# Fitting a Minibinder to a Yeast Superoxide Dismutase

The binder covers a surface made mostly of loops on the Cu-Zn superoxide dismutase of Kluyveromyces lactis. Prolines and phenylalanines lie there among polar side chains, with an arginine on a strand and a lysine on a helix.

Target sequence: VNAVAVLKGDSSVSGIVRFEQESEDQQTKISWEITGNDANALRGFHIHTFGDNTNGCTSAGPHFNPFNKNHGAPEDEERHVGDLGNIPTDAQGISKGSLTDKHIKLLGPLSIVGRTVVVHAGQDDLGKGGDAESLKTGNAGARHACGVIGISNA

The 88-residue binder meets this surface with its second and third helices.

Starting sequence: HSRFERRAERIRRRLRRLRRRIARLERKTARLGDPVLISDVSDFRLSADDRVRIFLFVIRHRSKKYARELAGYLSELISKVSRFEREV

A model of the two together, with the target as the first chain:
Amino acid sequence: VNAVAVLKGDSSVSGIVRFEQESEDQQTKISWEITGNDANALRGFHIHTFGDNTNGCTSAGPHFNPFNKNHGAPEDEERHVGDLGNIPTDAQGISKGSLTDKHIKLLGPLSIVGRTVVVHAGQDDLGKGGDAESLKTGNAGARHACGVIGISNA
Amino acid sequence: HSRFERRAERIRRRLRRLRRRIARLERKTARLGDPVLISDVSDFRLSADDRVRIFLFVIRHRSKKYARELAGYLSELISKVSRFEREV
């Protein structure tokens, strides 16, 4: 299965995020090319609950968290399913990269198809900020760009 | 009919009651006027609502792969609702 999100928002940030999963039991490959961000930064990168952009990125709701866990890093056992950590930007404010994840699904009841990808205004503290907000959002700040995840042909 | 069907129906009834409790909690919290608490309860309600929808999907389609994990978190969800109710 292939899926794509086109990211837009009330900011200069925009881009494309692609997802690929061969079967529900295999890891999901996530790749992105996102431009218009601040140079040399880390930015929170998460799957949010609803594919509802009727109020910009705010209507997408909280991080996708079907197992009712605290926010964490992608490598943590304690994380939201939607917790994909940070994406780095280069000197031109471009982030281009890929990762694989064992929690993100495109198939089955936990599929993220029809939900929203969000790139945040700040760095995700990965649940290590020491405050209550760290365990909810990672203190990643405003939602600079987002897009609904749809089925794609490639 | 089956043992699975009877268990699923009991869980459905519990989940409907739980959603009503969360809705009441959110209304009470709104009247208190504490913006941090309002935000916390709202985020909790939205996450809980989506989690309930996924769980009902798993039950309806008899998907055993996730059933244990999602059922195990139902008790934790109920406990979190009770904690919020004590705070409000």
């Amino acid at each position: 299965v292939n899926a794509v999100a086109v990211l837009k928002g009330d900011s200069s940030v925009s881009g494309i995020v692609r997802f690929e999963q061969e079967s529900e039991d295999q890891q999901t490959k996530i790749s992105w090319e996102i431009t218009g961000n601040d140079a040399n930064a880390l930015r929170g990168f998460h799957i949010h609950t609803f594919g509802d952009n009727t109020n910009g990125c705010t209507s997408a709701g909280p991080h996708f968290n079907p197992f009712n866990k605290n926010h964490g890093a992608p490598e943590d056992e304690e994380r939201h399913v939607g917790d994909l950590g940070n994406i780095p930007t280069d000197a031109q404010g471009i982030s281009k990269g890929s990762l694989t994840d064992k929690h993100i699904k495109l198939l089955g009841p936990l599929s993220i198809v029809g939900r929203t990808v969000v790139v945040h205004a700040g760095q995700d503290d990965l649940g290590k900020g020491g405050d209550a907000e760290s365990l909810k959002t990672g203190n990643a700040g405003a939602r600079h760009a987002c897009g609904v995840i749809g089925i794609s042909n490639a | 009919h089956s043992r699975f069907e009877r268990r699923a129906e009991r869980i459905r009834r519990r989940l409907r009651r739980l959603r009503r409790r969360i809705a009441r909690l959110e209304r009470k919290t709104a009247r208190l006027g504490d913006p941090v608490l309002i935000s916390d309860v709202s985020d909790f309600r939205l996450s809980a609502d989506d989690r309930v929808r996924i769980f009902l999907f798993v039950i309806r389609h008899r998907s055993k792969k996730y059933a244990r994990e999602l059922a195990g978190y139902l008790s934790e969800l109920i406990s979190k609702v009770s904690r919020f109710e004590r705070e409000v």

All structures and binding effects described here are computed predictions, not laboratory measurements. Each step is compared with the baseline, the best design so far.

## Step 1

Q: What does E76S do in helix 3?

A: Predicted affinity holds about level. Glutamate only grazes target N68, while serine hydrogen-bonds to it, apparently for little net gain. The starting design remains the baseline.

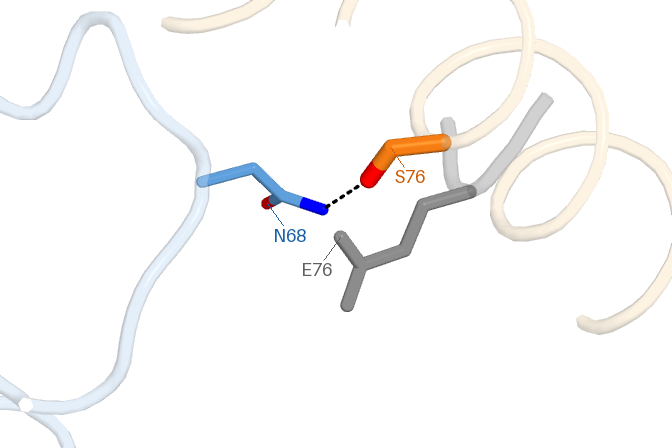
E76S beside target N68, with the old side chain gray, the new one orange and the target residue blue. In every panel, a dashed line is a polar contact in that particular model; the description keeps to bonds found in a majority of the models.

## Step 2

Q: How does R53I + Y66I fare, across helices 2 and 3?

A: It is a far poorer predicted binder and is dropped. R53 brushes target F50, while Y66 hydrogen-bonds to target E24 and rests against P109 and L110. The variant cannot be placed reliably; losing tyrosine's ring and hydroxyl is a plausible cause.

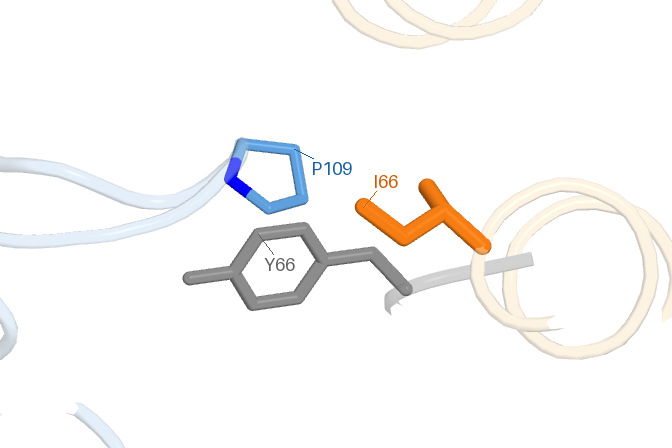
Y66I near target P109, with the old binder laid onto the new pose.

## Step 3

Q: What about L70V + Y73Q, both in helix 3?

A: Predicted affinity falls, so the baseline stands. L70 has no lasting target contact, but Y73 lies against target F67. The new arrangement is uncertain. Glutamine may suit that nonpolar ring poorly, or valine may unsettle the helix.

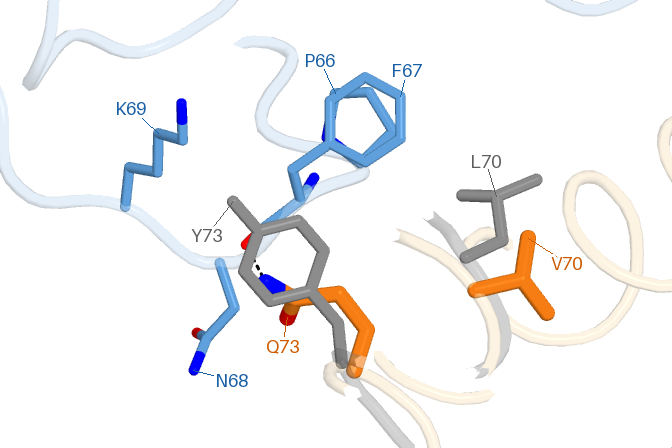
L70V + Y73Q near target P66, F67, N68 and K69.

## Step 4

Q: What follows from S63W + K80L, in a loop and helix 3?

A: Predicted binding hardly changes, and neither swap is kept. Tryptophan reaches target G108 and P109, which serine does not, while leucine loosens lysine's contact with target N68. The effects may cancel, or both may be small.

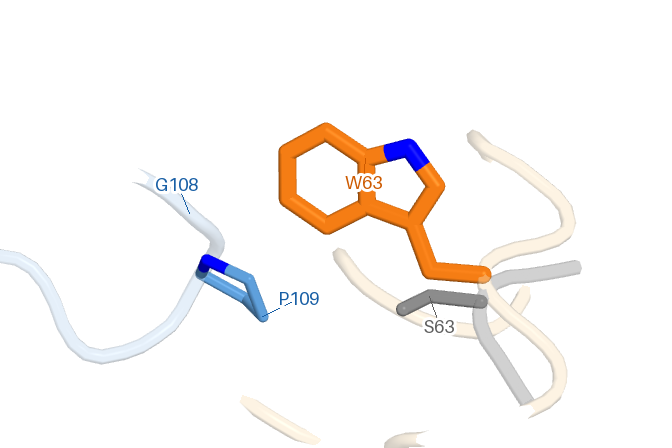
S63W beside target G108 and P109.

## Step 5

Q: What happens with D50E + Y73W, in helices 2 and 3?

A: Predicted affinity rises sharply, making this the baseline. Glutamate keeps aspartate's contact with target T49 and salt bridge to R115, and its extra carbon appears to bring F64 and P66 within reach. Tryptophan, like tyrosine, sits against target F67. The binder also shifts, pairing its D43 with target K136. This step cannot divide the credit between the swaps.

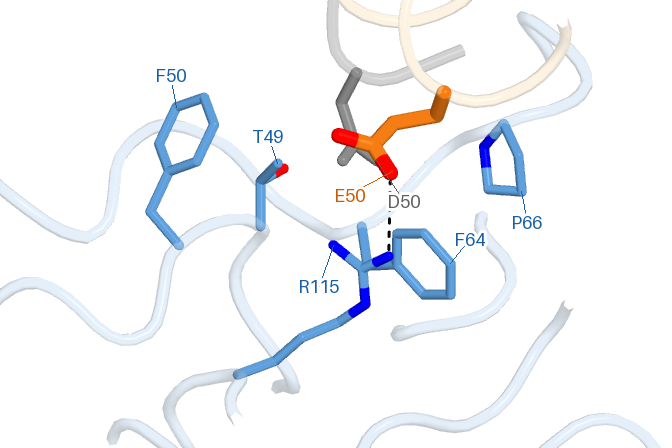
D50E among target T49, F50, F64, P66 and R115.

## Step 6

Q: How does L46M + Y66V compare?

A: The pair is predicted to diminish binding and is set aside. On helix 2, methionine retains leucine's contacts with target F50 and P62 and adds T49. Valine still meets target P109 but lacks tyrosine's hydrogen bond to E24, a loss that may outweigh the addition.

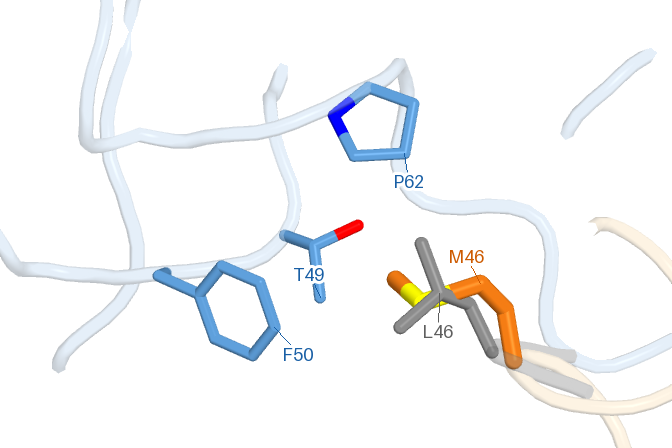
L46M beside target T49, F50 and P62.

## Step 7

Q: And D40W + E50Y, both in helix 2?

A: This variant is much less likely to bind, by the model, and is discarded. Tryptophan merely skims target K136, where aspartate forms a salt bridge. Tyrosine still touches target F64 and P66 but trades the R115 salt bridge for a hydrogen bond and packing. These positive residues seem to favor acidic partners.

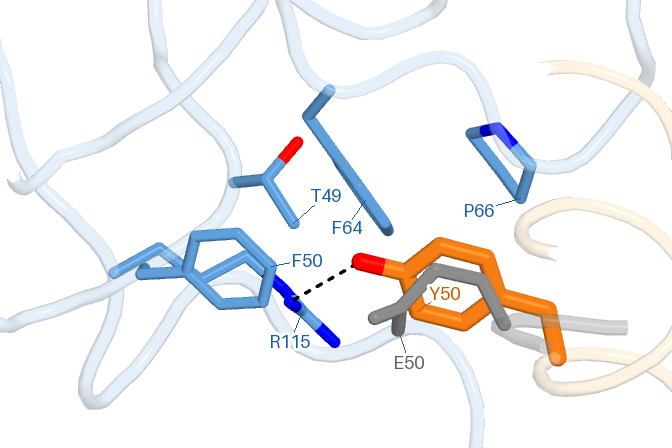
E50Y among target T49, F50, F64, P66 and R115.

## Step 8

Q: What does E50D + F57Y do on that same helix?

A: Predicted affinity falls, and the baseline stays. Aspartate holds target R115 but gives up F64 and P66. At binder position 57, tyrosine keeps target P109 and loses G108. Either loss of packing could matter.

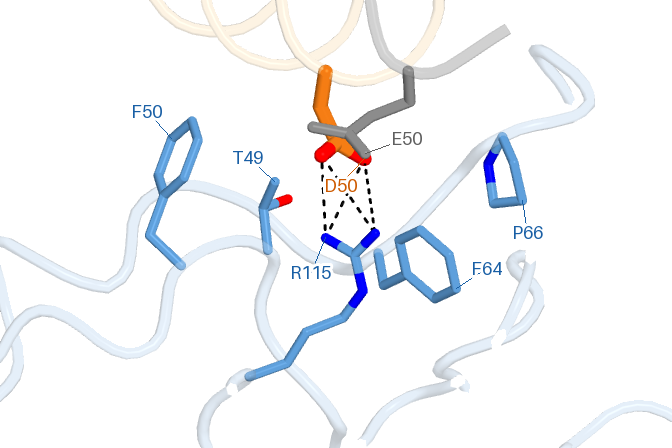
E50D among target T49, F50, F64, P66 and R115.

## Step 9

Q: What if the pair is S42E + E50D?

A: It is a poorer predicted binder, also left behind. Neither residue at position 42, in helix 2, steadily touches the target, while aspartate again loses target F64 and P66. The repetition suggests that length matters at position 50, alongside charge.

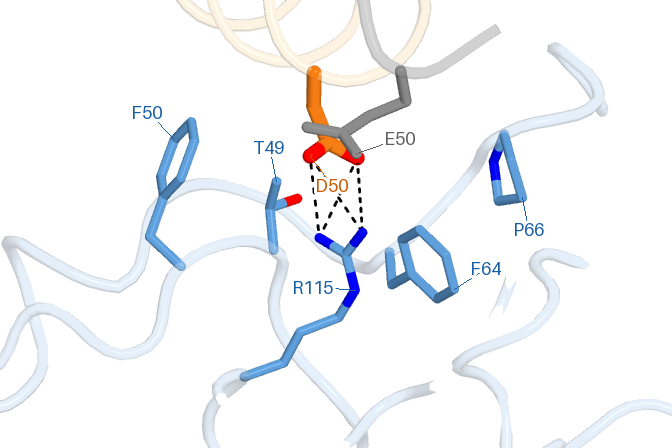
E50D with target T49, F50, F64, P66 and R115.

## Step 10

Q: Where does Y66L + K80F in helix 3 lead?

A: Predicted affinity falls steeply, so neither swap stays. In the baseline, Y66 hydrogen-bonds to target E24 and K80 to target N68. Neither new side chain can form such bonds, which may explain why no dependable placement emerges.

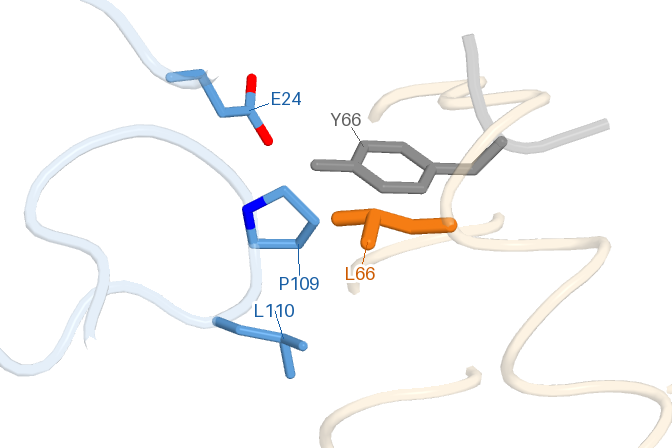
Y66L near target E24, P109 and L110.

## Step 11

Q: What does R51F do alone in helix 2?

A: It is predicted to boost binding and joins the baseline. Arginine hydrogen-bonds to the backbone of target P66 and F67, whereas phenylalanine finds no consistent partner. Binder S47 and L77 gain contacts with target N68, so the benefit may be indirect; the contacts do not fully explain it.

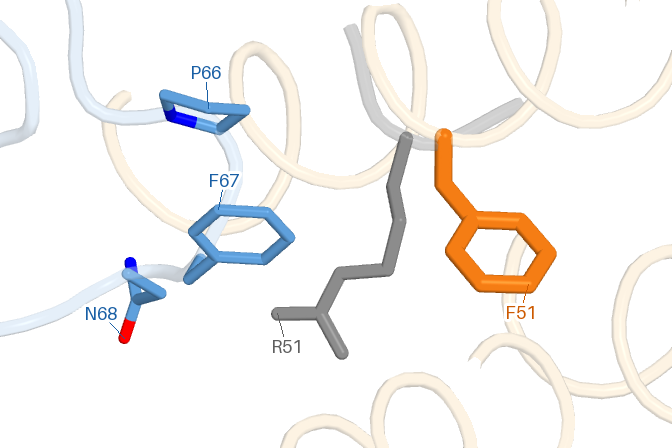
R51F near target P66, F67 and N68.

## Step 12

Q: How about V36Q + F55Y, also in helix 2?

A: The result is a better predicted binder and becomes the baseline. Neither old residue steadily meets the target, nor does the tyrosine, and glutamine only brushes target A132 and K136. Elsewhere, binder F51 now meets target F67, and binder W73 reaches target L110. Subtle repositioning may be responsible.

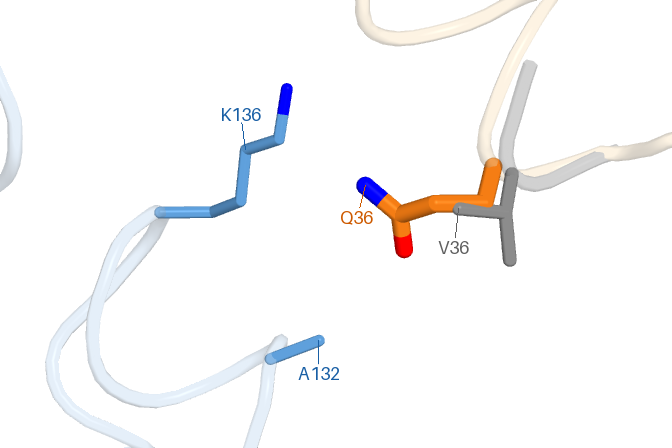
V36Q near target A132 and K136.

## Step 13

Q: What comes of E50M + F57I?

A: By the model, it is less likely to bind, and the baseline holds. Methionine touches target P66 and L110 but forfeits F64 and the R115 salt bridge. Isoleucine keeps target P109 without G108. Length without charge seems insufficient at position 50, though the missing ring may contribute.

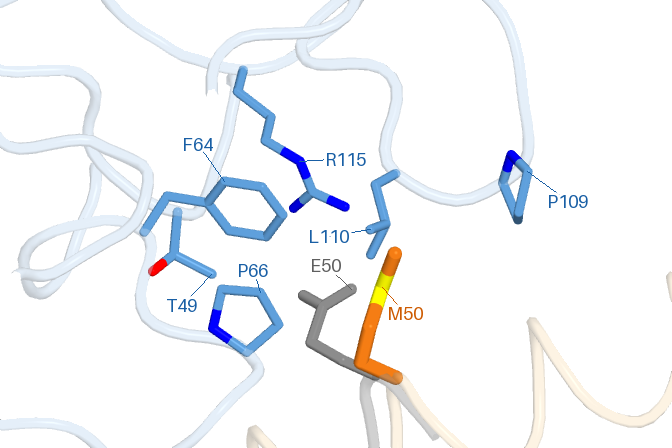
E50M among target T49, F64, P66, P109, L110 and R115.

## Step 14

Q: What is the effect of E50D + F51R?

A: Together they are predicted to diminish binding greatly, and are not kept. Aspartate retains target R115 but exchanges F64 and P66 for T49. Arginine engages target P66 instead of F67. The binder shifts, and its S39 and D43 lose target K136, so the cost probably extends beyond the swapped sites.

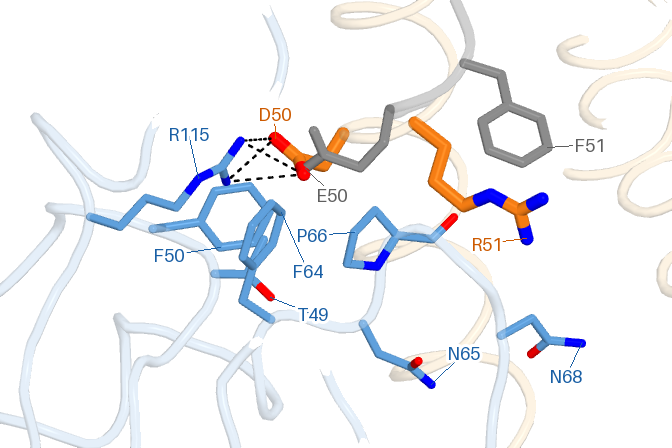
E50D + F51R among target T49, F64, P66, N68 and R115.

## Step 15

Q: How does I54Y + W73L fare, across helices 2 and 3?

A: Predicted affinity is about unchanged, as the baseline remains in place. Tyrosine covers target P109 and L110 just as isoleucine does. Leucine keeps tryptophan's contact with target F67 but not L110. Both sites appear to accept other bulky, largely nonpolar side chains, at least together.

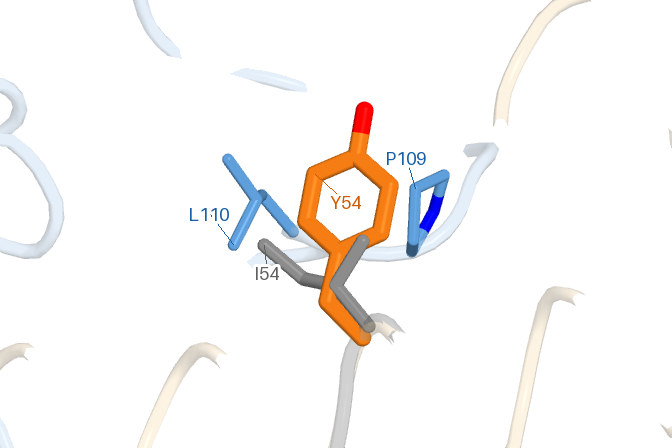
I54Y beside target P109 and L110.

## Step 16

Q: What does F44H + L46V do in helix 2?

A: It makes a much poorer predicted binder and is dropped. Histidine scarcely reaches target N68, against which phenylalanine rests. Valine keeps target F50 but loses P62. Binder S47 also loses hydrogen bonds to the target backbone, suggesting that the smaller side chains seat the helix less well.

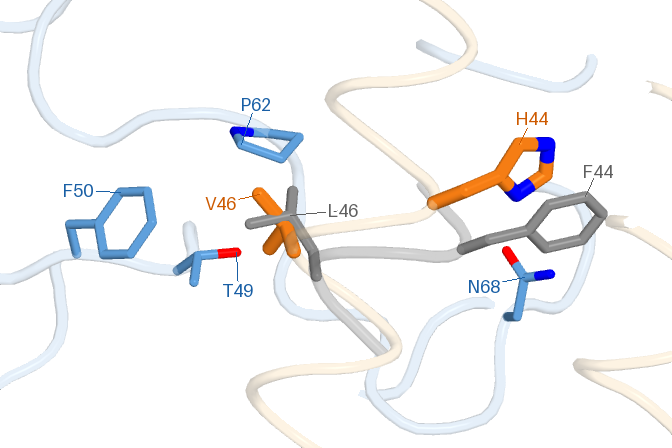
F44H + L46V near target T49, F50, P62 and N68.

## Step 17

Q: What happens with F57M + K80M?

A: Predicted affinity falls, leaving the baseline intact. M57 preserves phenylalanine's contacts with target G108 and P109. M80 still touches target N68 but cannot make lysine's hydrogen bonds to the backbone of F67 and N68. Those bonds are a plausible cause, though neither swap is isolated.

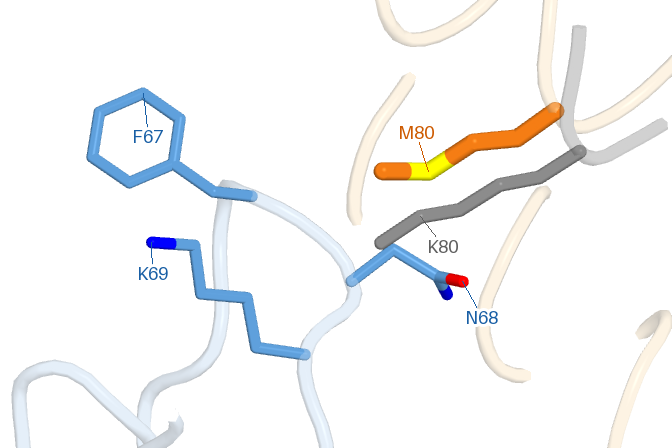
K80M beside target F67, N68 and K69.

## What this target wants

The best design carries V36Q + D50E + R51F + F55Y + Y73W. It is a far better predicted binder than the start, with a confidently modelled interface.

Final sequence: HSRFERRAERIRRRLRRLRRRIARLERKTARLGDPQLISDVSDFRLSADEFVRIYLFVIRHRSKKYARELAGWLSELISKVSRFEREV

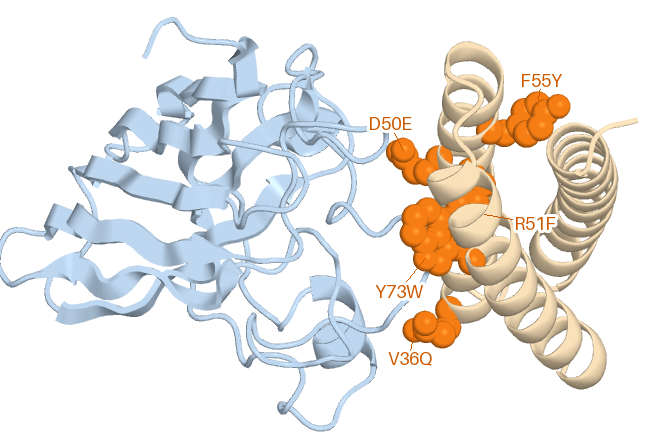
The final complex, with the target pale blue, the binder pale orange and side chains that differ from the start as orange spheres.

On helix 2, the predictions favor glutamate at position 50, charged for target R115 and long enough for F64 and P66, with acids at 40 and 43 facing target K136. They favor substantial nonpolar side chains at 44 and 46, against target N68, F50 and P62, and at 54 and 57, around target P109. Phenylalanine is preferred to arginine at 51, and Q36 with Y55 helps for unclear reasons.

On helix 3, they favor tyrosine at 66 for target E24 and P109, a bulky nonpolar residue at 73 for target F67, and lysine at 80 for the neighboring target backbone.

Most of this evidence comes from paired swaps. With that caution, the predictions argue against shortening or neutralizing binder E50, shrinking F44 and L46 together, or replacing Y66 with a side chain that cannot hydrogen-bond.